Target, a Roadblock/LAMTOR2 domain-containing protein from the Asgard archaea: MSKISIIPLKEKKLLIDPNIGGQITLSESVDTQFKKECNVLHALNPGVESVIVIEPSGLLVLKWSSGEVDSEFTSSYVREFLSLIKMTTNHYALGDPVGVMLEGKNGFFLVFNTEDKNSIIILIKEETSRSTLRYRLMKDFAGRVEKLLSEF

Starting binder, an 89-residue minibinder: DKELKVELGDQVIEFLAASVEDPDTGEQELVIMVFIYDKDQEGDIDQGFWVEVVVDEDGDINIFIDDDITLTEDQLQAILAAVQQLINQ

A model of the two together, with the target as the first chain:
């Protein structure tokens, strides 16, 4: 007989990453939870190759990749790119950028900016659907990462 | 990866499912992301809400939602029916 439980999302991290031998430091818990969320995202979207989180300074805070991909994003390149996007949106009075989607011939480069000004960057290669549902899934994932970081 | 779309009155419920292996135990879980939105707001990226459903190897169903969201009985039954359909595939 199957058991059915409705669990507040904020309590999910306790079920996925229980304490062992006392308390786990918050930073260790954040990294573990981030990688589990990335594994789910990748399972739902196999084309996802890399997820990185960059703070406003350009410092890389969290990273995940699906294989032997060396994370070659340097904080300087991504920081300069995000700076140009912000200048552009401000020049046209669009407000601070909340997201960026670059579509290349073979994939997508997605950026989601959090309220705390972190940038969550998702690199997707090959055959990713342009469906609204999958973009909303990536946005939901970014929100989960944002919530995880705010509790740190 | 499996997709399903169901209508419930003036709402739409979409499902994205994949099997995920727990790296510590090797156990397989079925993760189902559920998106619920009003039909007249399909193009509005800021509308709707997500529910995450995890089905473990024992068949136990864990439904994760934000604190400020309460599923109606009809929404819950539609989700459980779709989950059973996705398990059976």
């Amino acid at each position: 007989m199957s058991k059915i439980s409705i669990i507040p999302l904020k309590e999910k991290k306790l079920l996925i990453d229980p304490n062992i031998g006392g308390q786990i430091t918050l930073s260790e818990s954040v990294d573990t939870q981030f990688k589990k969320e990335c594994n789910v995202l990748h399972a739902l979207n196999p084309g996802v190759e890399s997820v990185i989180v960059i703070e406003p300074s350009g410092l890389l805070v969290l990273k995940w990749s699906s294989g032997e991909v060396d994370s070659e994003f340097t904080s300087s390149y991504v920081r300069e790119f995000l700076s140009l996007i912000k200048m552009t949106t401000n020049h046209y009075a669009l407000g601070d950028p909340v997201g960026v989607m670059l579509e290349g011939k073979n994939g997508f480069f997605l950026v989601f900016n959090t309220e705390d000004k972190n940038s969550i960057i998702i690199l997707i290669k090959e055959e990713t659907s342009r469906s609204t549902l999958r973009y909303r899934l990536m946005k939901d994932f970014a929100g989960r990462v944002e919530k995880l970081l705010s509790e740190f | 990866d499996k997709e399903l779309k169901v209508e419930l009155g003036d709402q739409v419920i979409e499902f994205l499912a994949a099997s995920v292996e727990d790296p510590d135990t090797g156990e397989q879980e079925l993760v189902i992301m559920v998106f619920i939105y009003d039909k007249d707001q399909e193009g509005d990226i800021d509308q709707g809400f997500w529910v995450e459903v995890v089905v473990d190897e024992d068949g136990d169903i864990n439904i994760f939602i934000d604190d400020d969201i309460t599923l109606t009985e009809d929404q819950l039954q539609a989700i459980l029916a779709a989950v059973q359909q996705l398990i059976n595939q």

The site combined a strand edge with a helical face. Binder strand 5 paired through I61, I63 and I65 with the backbone of target K3, S5, I7 and L9. The binder's sheet covered hydrophobic target residues V40, A43, L44, L133 and L137, while its acidic side chains met target K10, K12, R134, K139 and R144. All structures and changes in binding came from computation, not experiment. The baseline was the best design so far, initially the starting binder.

E14R+D44E was predicted to be strongly deleterious. Binder E14 had rested against target L133, and the backbone of D44 had hydrogen-bonded to target R136. The variant could not be placed reliably on the target. A positive charge may have been unwelcome near R134 and R136, but the substitutions were not separated.

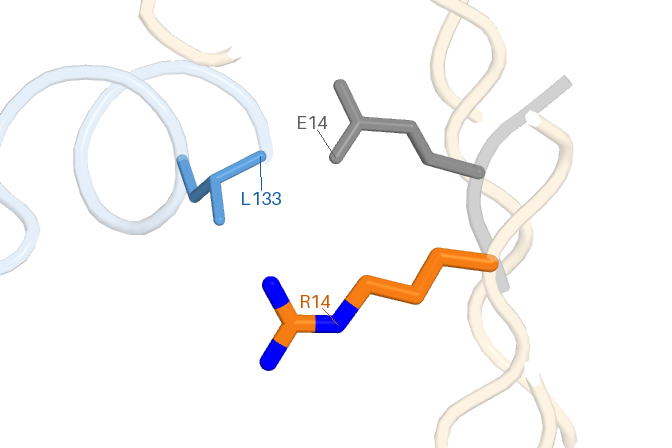
Binder E14R beside target L133, with the old side chain in gray, the new one in orange and the target in blue. Each close-up shows one of several predicted models, with close polar atoms joined by dashes; the text follows the consensus of the predictions, so the two can differ.

F35Y+Q47G was predicted to be neutral. Tyrosine kept the contacts of binder F35 with target L133 and R136 and added a hydrogen bond to R136. Glycine gave up only a glancing contact with R136, and binder E52 lost its packing against target K12. The baseline stood.

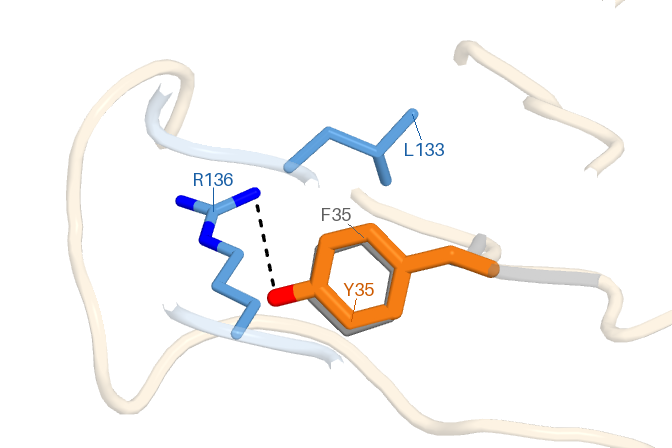
Binder F35Y with target L133 and R136.

D60Q+F64N scored far below the baseline. Binder D60 had hydrogen-bonded to the backbone of target K3, and F64 had covered target I7, L9 and K12. No dependable complex emerged. Small, polar asparagine would poorly replace a ring on this largely nonpolar patch, although D60Q may also have contributed.

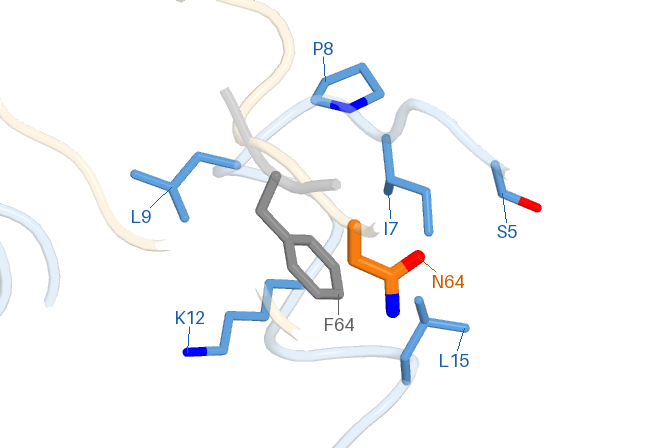
Binder F64N, overlaid on the earlier design's pose, with target S5, I7, P8, L9, K12 and L15.

D66A+L76F scored level with the baseline and was not kept. Binder D66 had only grazed target L9 and K147, and alanine still brushed L9. In the binder's helix, phenylalanine reached target I4 as well as the I6 that leucine had touched, while binder E52 again lost packing against target K12. The extra hydrophobic contact brought no net predicted gain.

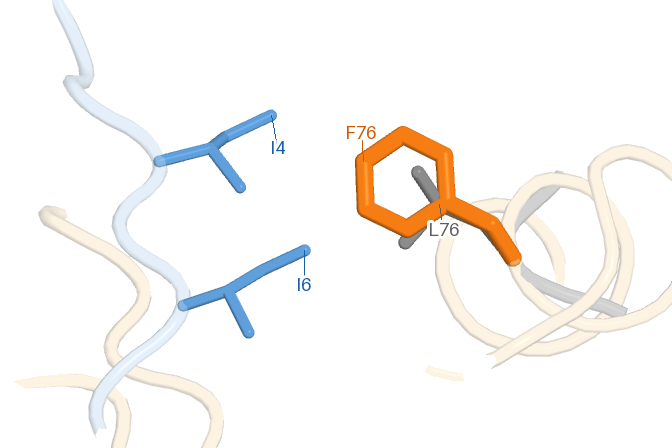
Binder L76F with target I4 and I6.

For E14K+D44E, the prediction was strongly deleterious, with no trustworthy binding geometry. Like arginine, lysine reversed the charge of the binder residue beside target L133. Both variants also lengthened D44 in the loop contacting target R136, so either change could have been responsible.

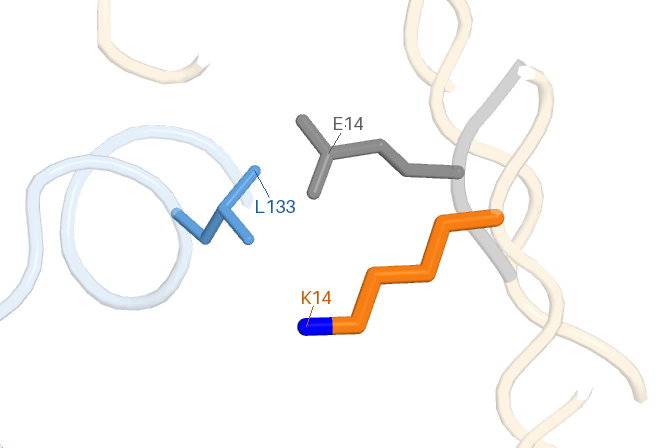
Binder E14K with target L133.

E14Y+D46Q also scored far below the baseline, and its placement was uncertain. It put a bulky ring where binder E14 had met target L133 and removed the charge behind binder D46's salt bridge with target K139. All the E14 variants had lost a carboxylate near a basic surface, a plausible but unisolated common cause.

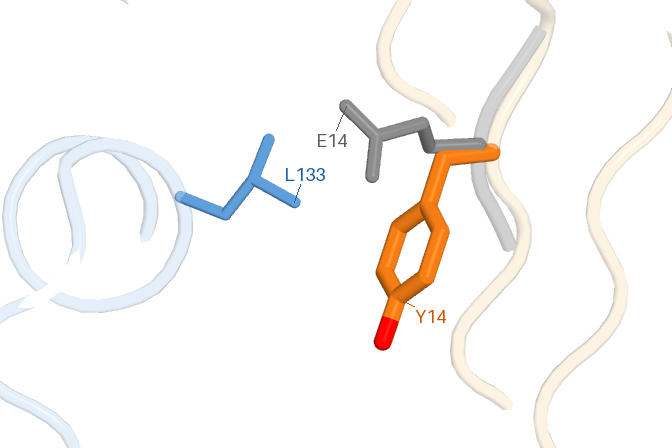
Binder E14Y with target L133.

M33N+I45L was predicted to be strongly deleterious. Binder M33 had contacted target L137, and I45 had lain against target Y135 and R136. The new contacts could not be modelled with confidence. Asparagine may have been too short to reach L137, or leucine's different branching may have disturbed the loop.

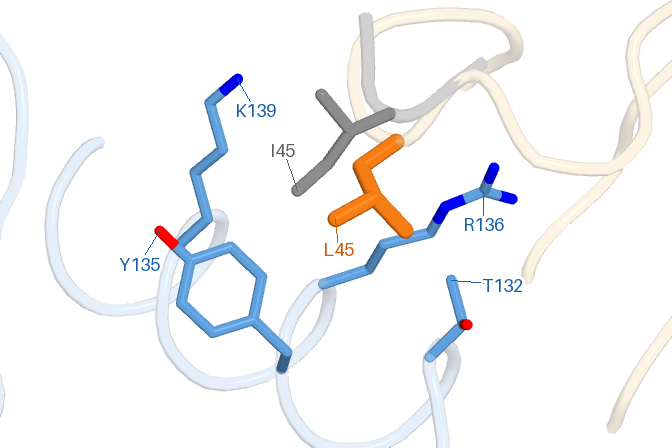
Binder I45L, overlaid on the earlier design's pose, with target T132, Y135, R136 and K139.

E52Q+I61R fell far below the baseline in the prediction and yielded no reliable complex. Binder E52 had formed salt bridges with target K12 and R144, which glutamine could not make. I61 had touched target I4 within the paired strand, where a long, charged arginine would plausibly fit badly.

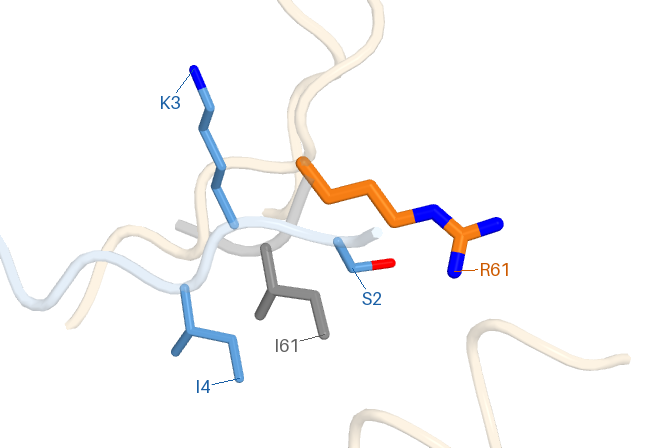
Binder I61R, overlaid on the earlier design's pose, with target S2, K3 and I4.

D1S+D67E was predicted to be beneficial. Binder D1 had formed a salt bridge with target R134. Serine instead hydrogen-bonded to R134 and to the backbone of target L44, and also nestled against L44. E67 preserved the salt bridge of D67 with target K10, while binder E52 lost packing against target K12. The new contacts suggested that a small hydroxyl suited the binder's N terminus, though D1S was not tested alone. Both substitutions entered the baseline.

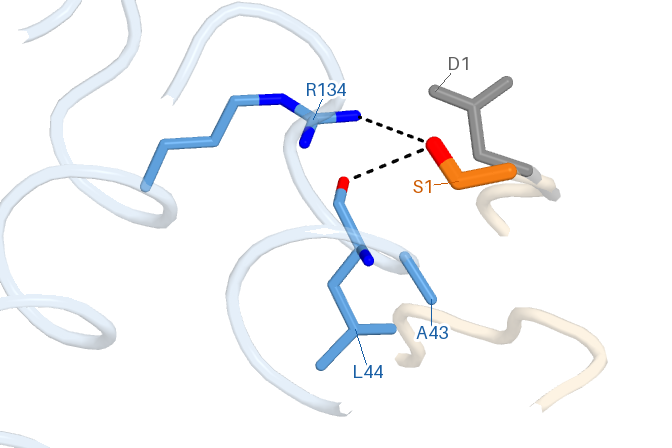
Binder D1S with target A43, L44 and R134.

M33Q+F35Y scored far below this new baseline. Binder Q33 retained methionine's contact with target L137 and added L44. Y35 hydrogen-bonded to target R136 but no longer covered L133. Elsewhere, binder E52 lay near the like-charged target E37, and E67 lost its salt bridge with target K10. Reduced hydrophobic cover and poorer charge pairing may have combined.

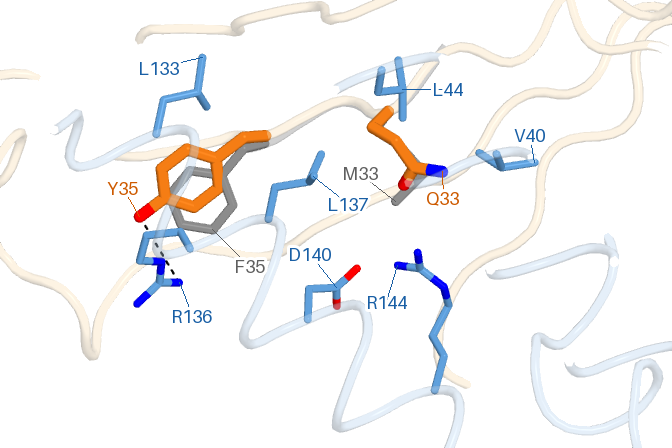
Binder M33Q+F35Y with target V40, L44, L133, R136, L137, D140 and R144.

The predicted effect of F35Y+Q84E was deleterious. Binder position 84 made no persistent target contact with either side chain. Y35 touched target L137 as well as L133 and R136, and binder W50 gained target L9 and R144. However, binder L16 shifted from target L133 to L44, the D44 backbone lost its hydrogen bond to target R136, and I45 lost its packing there. Across its variants, tyrosine thus appeared tolerable at best.

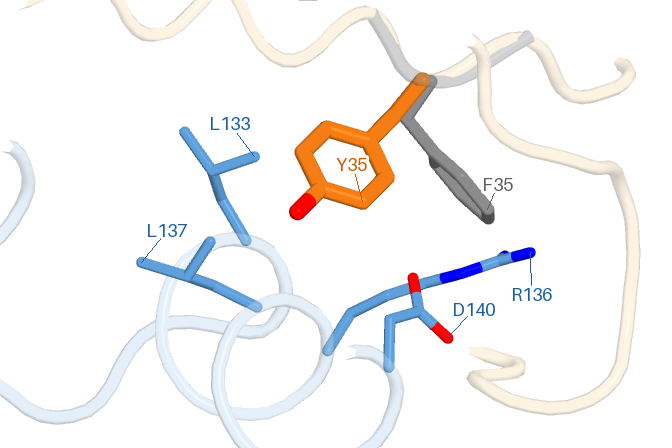
Binder F35Y with target L133, R136, L137 and D140.

A18M+I63V was predicted to be strongly deleterious, leaving the binding mode unresolved. Binder A18 had fitted against target A43 and L44, where methionine may have been too large. I63 had paired with target S5 and I7 and touched I6. Valine could in principle keep those backbone bonds but would offer I6 less hydrophobic surface.

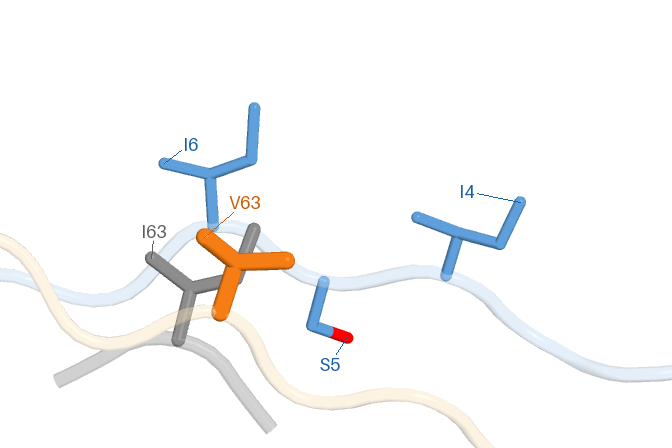
Binder I63V with target I4, S5 and I6.

M33Y+D46E scored below the baseline. Binder Y33 kept the contact with target L137 and added a hydrogen bond to D140, and E46 maintained the salt bridge with target K139. Yet binder L16 again moved from target L133 to L44, and the same D44 and I45 contacts with target R136 disappeared. These losses may have outweighed the new bond.

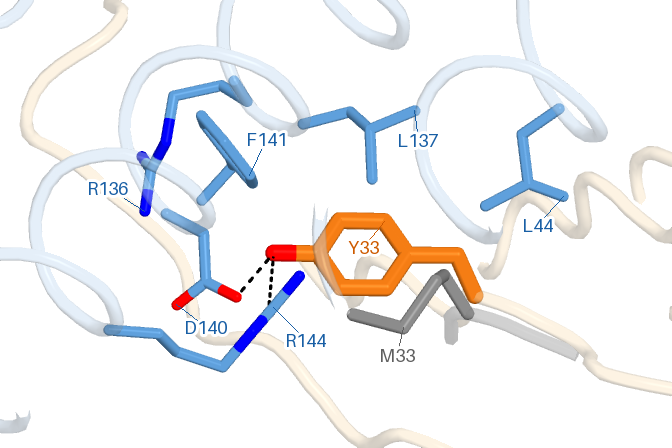
Binder M33Y with target L44, R136, L137, D140, F141 and R144.

D24E+N62Q was neutral in the prediction, and the baseline was retained. Binder D24 had formed a salt bridge with target K36, whereas E24 found no lasting partner. Q62 touched target I7 as N62 had, so the loop salt bridge seemed dispensable.

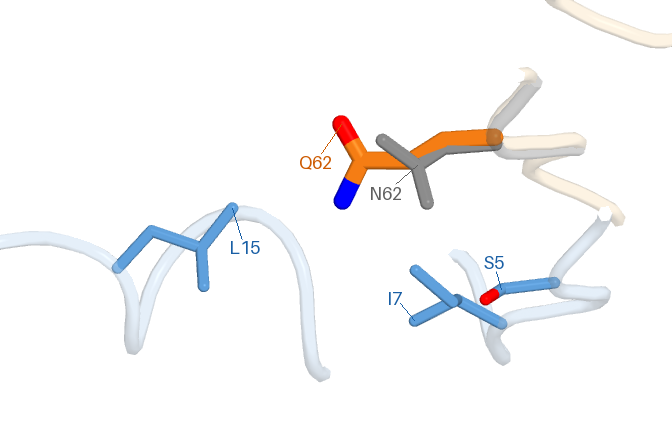
Binder N62Q with target S5, I7 and L15.

M33Q+E52R scored above the baseline. Binder Q33 contacted target L44 and L137 and, unlike methionine, hydrogen-bonded to target D140. R52 exchanged glutamate's salt bridges with target K12 and R144 for one with target E37, and lay against R144 despite their like charges. Binder F64 lost contact with target K12, and E67 with target K10. In M33Q+F35Y, Q33 had lacked the D140 bond and E52 had approached E37, so glutamine's value probably depended on its neighbors. Both substitutions were kept.

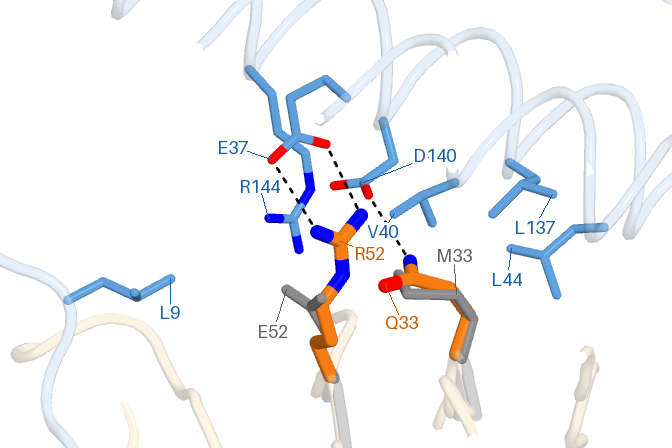
Binder M33Q+E52R with target L9, E37, V40, L44, L137, D140 and R144.

The best design overall, D1S+M33Q+E52R+D67E, had a confidently modelled interface and was predicted to bind far better than the starting binder: SKELKVELGDQVIEFLAASVEDPDTGEQELVIQVFIYDKDQEGDIDQGFWVRVVVDEDGDINIFIDEDITLTEDQLQAILAAVQQLINQ

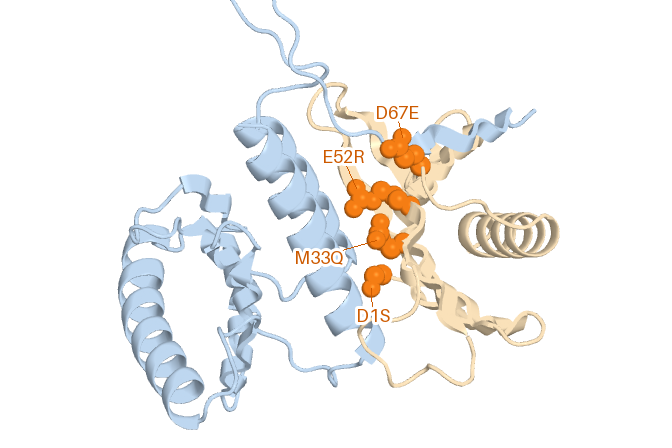
The final complex, with the target in pale blue, the binder in pale orange and side chains differing from the start as orange spheres.

The predictions favored a binder that paired with the target's N-terminal strand through I61, I63 and I65, with F64 over target I7 and L9. On the helical face, they favored small A18 against target A43 and L44, aromatic F35 and W50 over target L133 and R136, and a D44–D46 loop holding target R136 and K139. Around this core, they favored serine at binder position 1, alongside D67E, and Q33 together with R52, reaching target D140 and E37. Variants that replaced E14, enlarged A18, put tyrosine or asparagine at 33, or made I61 or F64 charged or polar were disfavored, although paired substitutions left individual effects uncertain. An added hydrogen bond brought no predicted benefit when contacts with target L133 and R136 were lost.